# Editing a minibinder against a rhodanese-like protein

The binder covered a mixed surface on a rhodanese-like domain-containing protein from Gammaproteobacteria: a helical patch of isoleucine and leucine beside an arginine, a loop bearing valine and methionine, and a polar loop rich in glutamine.

Target sequence: MPEGNYAGDLTCQEAWDVLTNDPTAVLVDVRTRIEWQLIGKPDLASVNKEPLYLQWVTMEGINPHFIEELKAQLVEKGVARDAPIIFMCQSGGRSRMSAMQCMEQGYSNCYNLAEGFEGALDEQQHRNSINGWKVAGLPWTQS

Starting binder, 63 residues: VDKKLFKEAIKLFKRAMPLIEKSDGTFYKKFEKFYKDFLKNPDKIDEKELIEQLKELIVLYEN

Structure prediction before any mutation:
């Protein structure tokens, strides 16, 4: 990407600091709903927030309604155009694309949580050992 | 339990399982348990929603 088409990458701790210290900041989890169910979800209750949820991938491929639904959710929640908006997926790929699309819509502070919820795969193809939301010790729930 | 939807869900689980196994060992263990739980108590899950979720997962792991 030749230009910061999004505001930048954040570690999990940097994202947490933004969410804690900026009352306008929001987190958008762009994983699939089965990932939310089987892996768990970030828990923002201690900072008096609730994540926004919007799948980057649906059974149709890349979600053809992603931008329409994103804007609807941001407007509904009153998210200002200069508010920090942090996108998260499993390990930073889908969320980087999501941040770029949000920037194209005139939101000036769209970040990618580069570590994601589960972080990178280790040598044994396991997650939650190198980096990510759970490794960072951040609160999360599982149903 | 709708027998047609149940059979379709089984097909999708079996298609998804090797894709996930090759790509993500941690998620594979959770997915395998989910499959076993579904077989044990299929009435606990909305089968139409499950079918959509499984298709989404296949799309995610094939692309």
């Amino acid at each position: 990407m030749p230009e910061g088409n999004y505001a930048g990458d954040l570690t999990c701790q940097e994202a947490w600091d933004v969410l804690t210290n900026d009352p306008t900041a929001v987190l958008v989890d762009v994983r699939t709903r089965i990932e939310w169910q089987l892996i768990g979800k970030p828990d923002l209750a201690s900072v008096n927030k609730e994540p926004l949820y919007l799948q980057w991938v649906t059974m149709e491929g890349i979600n053809p309604h992603f931008i329409e639904e994103l804007k609807a959710q941001l407007v509904e929640k009153g998210v200002a155009r200069d508010a920090p908006i942090i996108f998260m997926c499993q390990s930073g790929g889908r969320s980087r694309m999501s941040a770029m699309q949000c920037m194209e819509q005139g939101y000036s502070n769209c970040y990618n949580l580069a570590e994601g919820f589960e972080g990178a795969l280790d040598e044994q193809q396991h997650r939650n050992s190198i980096n990510g939301w759970k490794v960072a010790g951040l609160p999360w729930t599982q149903s | 339990v709708d027998k047609k939807l149940f059979k379709e869900a089984i097909k999708l689980f079996k298609r998804a399982m090797p894709l996930i196994e090759k790509s993500d060992g941690t998620f594979y263990k959770k997915f395998e348990k989910f499959y076993k739980d579904f077989l044990k108590n299929p009435d606990k899950i909305d089968e139409k929603e499950l079918i959509e979720q499984l298709k989404e997962l296949i799309v995610l792991y094939e692309n």

Binder helices 2 and 3 covered target Ile34, Leu38 and Ile39, with helix 3 also reaching Arg33 and Met59. The turn before helix 2 met target Gln125 and Arg127. All structures and outcomes here were predicted, and none was measured. Each candidate was built on, and compared with, the best design so far, called the reference.

1. K22I+E52R+L57T ranked far worse, and the model could not place it reliably. Binder Glu52 had formed a salt bridge with target Arg33, so an arginine there may have been repelled. The edits at Lys22 and Leu57, which had met target Gln125 and Ile34, may also have contributed.

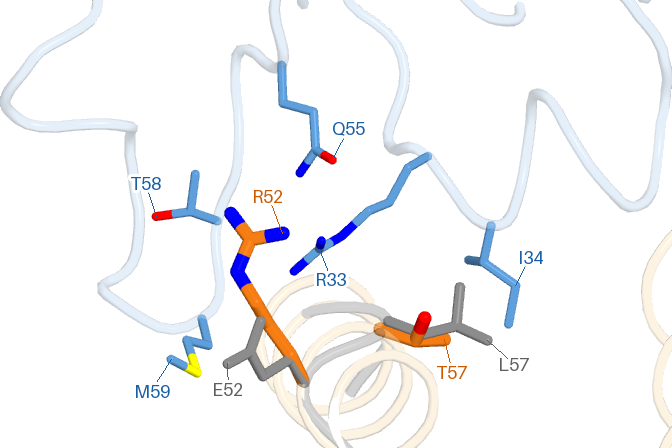
E52R+L57T overlaid on the reference pose near target Arg33, Ile34 and Met59, with old side chains gray, new ones orange and target residues blue. Throughout, dashed lines are the polar contacts of just the one model drawn; the text follows the consensus of the predictions, so the two can differ.

2. K30Y+Q53F was much less likely to bind, by the model. Binder Lys30 had rested against target Ile39, and Gln53 against Arg33 and Ile34. Rigid rings may fit poorly where flexible chains lay, though no dependable pose emerged to show it.

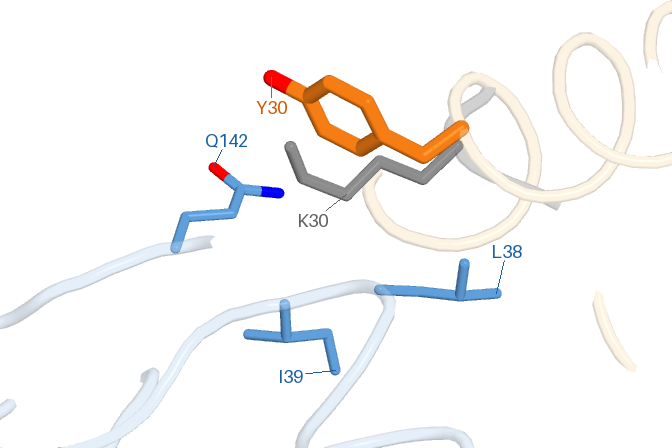
K30Y overlaid on the reference pose near target Leu38 and Ile39.

3. F31M+F34W+E56Y was predicted to be strongly deleterious, leaving the binder's position uncertain. Binder Glu56 had paired with target Arg33 and hydrogen-bonded to Gln55, and tyrosine lacks its charge. The other edits may have disturbed helix 2 opposite target Ile34 and Leu38.

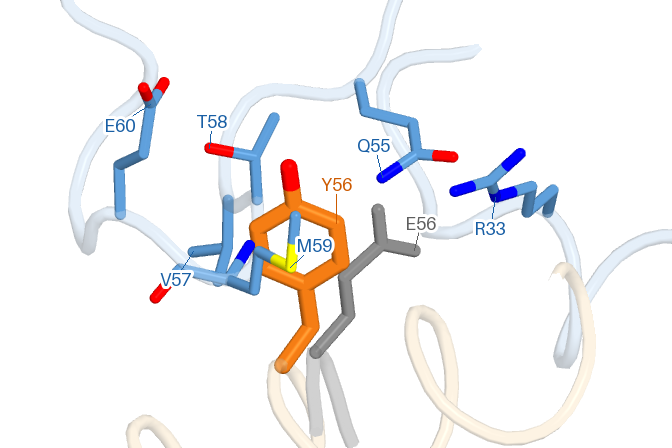
E56Y overlaid on the reference pose near target Arg33, Gln55 and Met59.

4. With F31G+L57Q, the modelled interaction got much weaker, and no clear arrangement remained. Both edits removed hydrophobic side chains near target Ile34, and glycine may also have loosened binder helix 2.

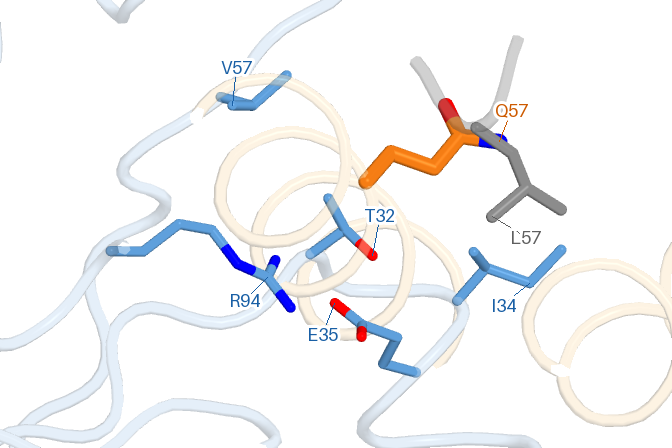
L57Q overlaid on the reference pose near target Ile34 and Glu35.

5. T26I+K30M ranked far worse and lacked a reliable pose. Binder Thr26 had hydrogen-bonded to the backbone of target Arg127. Isoleucine has no hydroxyl for that bond, a plausible cost that could not be separated from the effect of K30M.

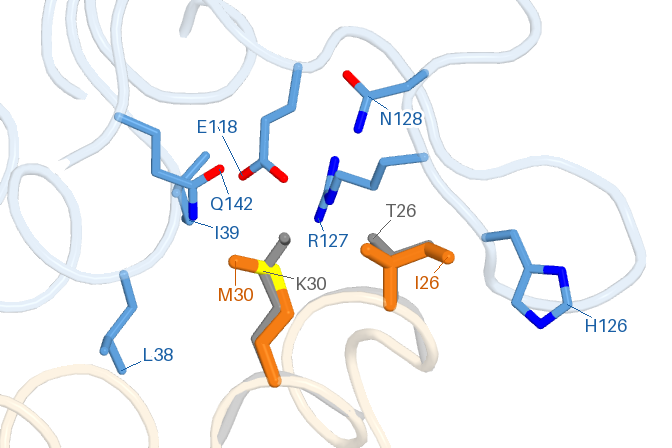
T26I+K30M overlaid on the reference pose near target Ile39 and Arg127.

6. K22Y+E52P+Q53E made predicted binding much less likely. Binder Glu52 and Gln53 had both touched target Arg33. Proline removed the acid at position 52 and probably distorted helix 3, although the new complex was too uncertain to interpret.

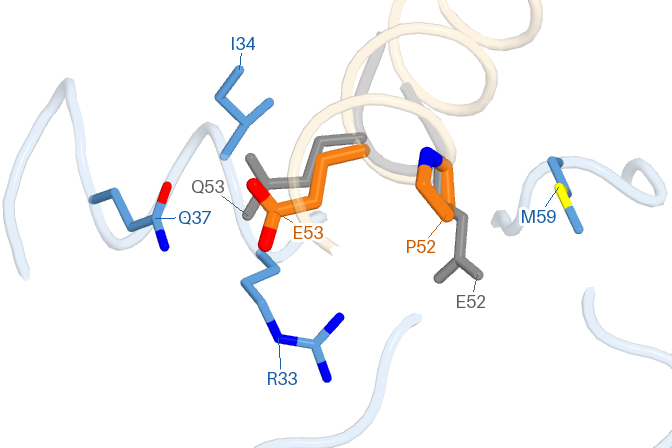
E52P+Q53E with target Arg33, Ile34, Gln37 and Met59.

7. L57A ranked better and became the reference. Binder Leu57, in helix 3, had pressed against target Ile34, which alanine only grazed. Binder Phe31 now packed against Ile34 and Gln53 hydrogen-bonded to target Gln37. Binder Asp24 also lost an unfavorable approach to target Glu118, though Leu60 lost contact with target Val57. The smaller side chain may have let the helices seat more comfortably.

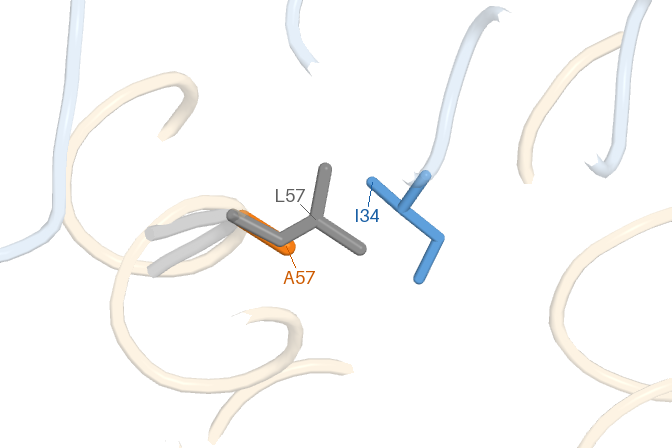
L57A beside target Ile34.

8. S23Q+G25I+E52I weakened the modelled interaction. Binder Ile52 kept contact with target Met59 but gave up the Arg33 salt bridge. Binder Ile25 reached target His126, while positions 22 and 25 lost their backbone hydrogen bonds to target Gln125. The added packing apparently did not repay these polar losses.

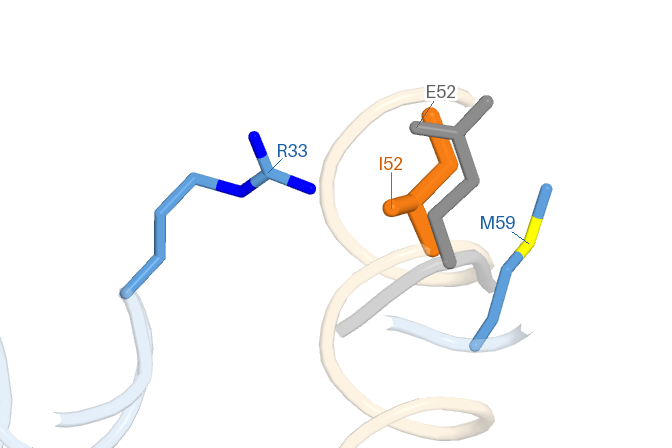
E52I with target Arg33 and Met59.

9. D24G+E52A+E56R ranked far below the reference, with no trustworthy placement. It removed the binder acids that had paired with target Arg127 and Arg33, and put a positive charge near Arg33, probably spoiling the charge match at both sites.

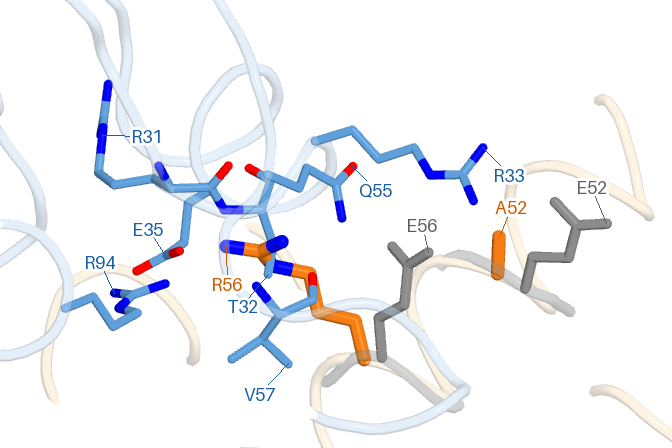
E52A+E56R overlaid on the reference pose near target Arg33 and Gln55.

10. G25K+F31L+F34Y was predicted to be beneficial, and all three helix 2 edits were carried forward. Binder Tyr34 kept the ring's packing against target Ile34 and Leu38 and added a hydrogen bond to Gln37, while Leu31 touched Ile34 more lightly than phenylalanine had. Binder Lys25 retained the backbone bond to target Gln125 and lay along Gln125 and His126. Elsewhere, binder Asp24 gained contact with target Leu121, and Tyr61 bonded to target Gln90. Adding contacts while preserving existing hydrogen bonds probably helped, but no single edit could be credited.

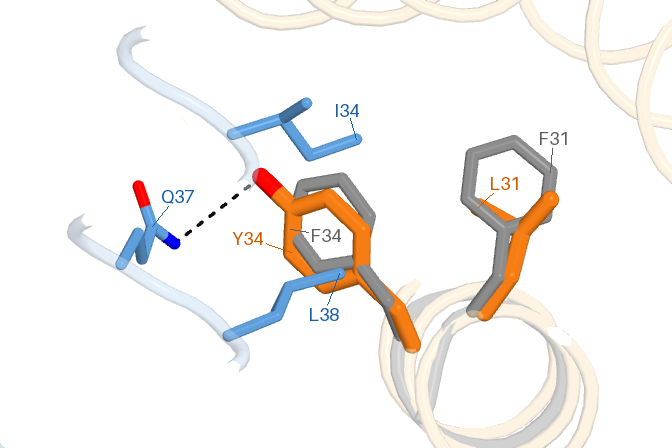
F31L+F34Y with target Ile34, Gln37 and Leu38.

11. After K30I+L31E+E49A, the modelled interaction was far weaker and its geometry unresolved. Binder Glu31 would bring a charge beside hydrophobic target Ile34 and Leu38, while E49A removed an acid that had touched target Arg33. Either could have hurt, as could the branched side chain at binder position 30.

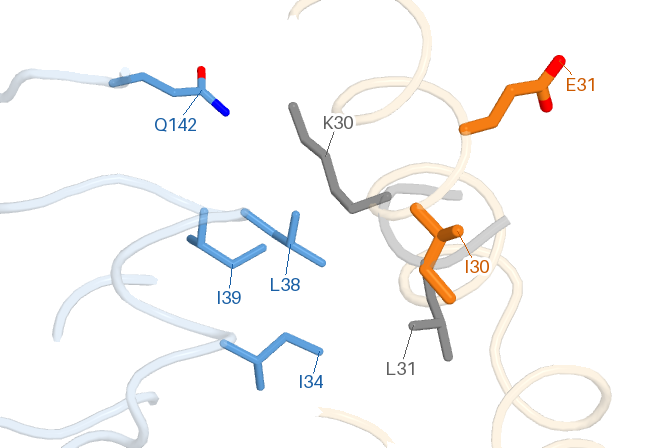
K30I+L31E overlaid on the reference pose near target Ile34, Leu38 and Ile39.

12. S23Q+K30A was more likely to bind, by the model, and replaced the reference. Binder Lys30 had lain against target Leu38 and Ile39, which alanine merely brushed. Binder Gln23 stayed as peripheral as the serine had been, and Lys25 gained a hydrogen bond to target Gln125. Removing a long, charged chain from the hydrophobic patch may have helped, but the contacts did not settle the cause.

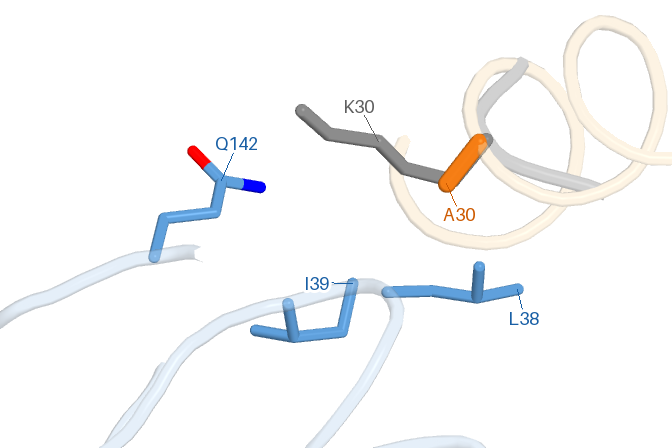
K30A with target Leu38, Ile39 and Gln142.

13. D24R ranked far worse, and the model found no convincing complex. In the binder's loop, Asp24 had formed a salt bridge with target Arg127 and a hydrogen bond with Gln90. This lone edit probably replaced attraction with repulsion, besides adding bulk.

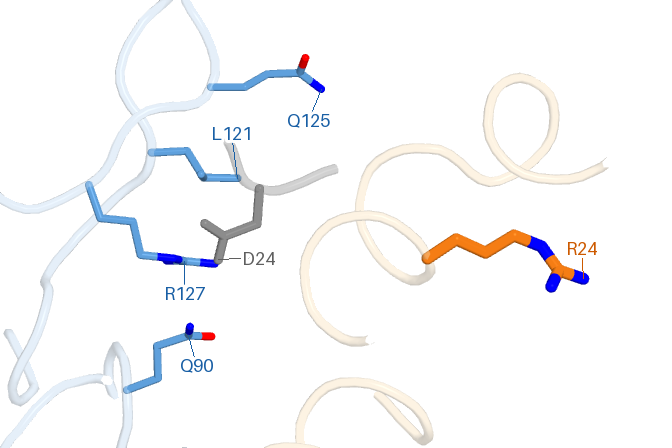
D24R overlaid on the reference pose near target Gln90 and Arg127.

14. The prediction for Q23E+D24E was strongly deleterious, without a dependable pose. Binder position 24 kept its charge, so glutamate may simply be too long to fit among target Gln90, Leu121 and Arg127. The extra acid at binder position 23 was another possible cause.

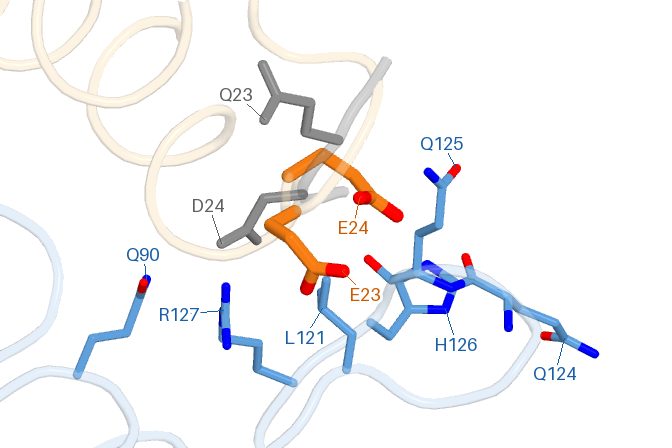
Q23E+D24E overlaid on the reference pose near target Gln90, Leu121 and Arg127.

15. E21L+T26Y+K55N ranked much worse. Binder Tyr26 reached target Ile39 and Gln142 but abandoned threonine's bond to the Arg127 backbone. Binder Lys22 and Lys25 lost their backbone bonds to target Gln125, Asn55 scarcely met target Met59, and Leu21 made no lasting contact. As in candidate 8, new contacts apparently could not offset a looser hold on the polar loop.

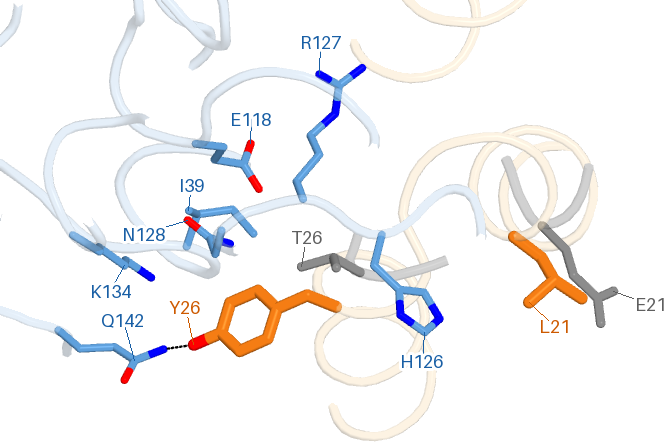
E21L+T26Y with target Ile39, Arg127 and Gln142.

16. Q53R+E56D was far less likely to bind, by the model, and could not be positioned with confidence. Binder Gln53 had bonded to target Gln37 beside Arg33, which could repel an incoming arginine. Binder Asp56 remained acidic but may have been too short to reach both target Arg33 and Gln55.

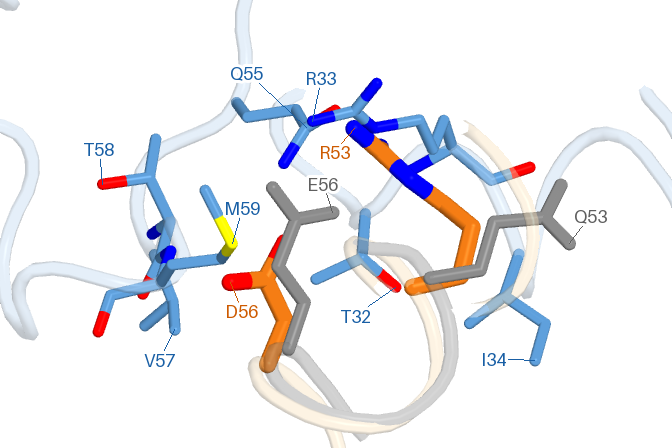
Q53R+E56D overlaid on the reference pose near target Arg33, Ile34 and Gln55.

The best design was candidate 12, carrying S23Q+G25K+K30A+F31L+F34Y+L57A. It ranked far better than the start, and its interface was predicted with confidence.

Final sequence: VDKKLFKEAIKLFKRAMPLIEKQDKTFYKALEKYYKDFLKNPDKIDEKELIEQLKEAIVLYEN

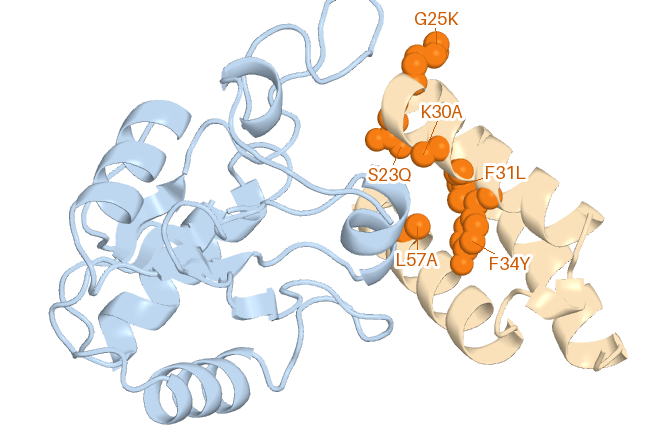
The final complex, with the target pale blue, the binder pale orange and side chains that differ from the start as orange spheres.

The predictions favor acids facing this target's arginines: binder Asp24 at Arg127, and binder Glu49, Glu52 and Glu56 around Arg33. They also favor hydrogen bonds to the polar loop, from binder Thr26 to the target Arg127 backbone and from the binder backbone at positions 22 and 25 to target Gln125.

Over target Ile34, Leu38 and Ile39, they favor aromatic rings at binder positions 27 and 34, a nonpolar residue at 31, and small alanines at 30 and 57. Binder Tyr34 and Gln53 add hydrogen bonds to target Gln37, while binder Lys55 and Val59 cover target Met59.

They argue against reversing or removing the interface acids, putting charge at binder position 31, introducing proline or glycine within the helices, and trading loop hydrogen bonds for packing. Only L57A and D24R were tested alone, so the other preferences are inferred from combined edits and modelled contacts.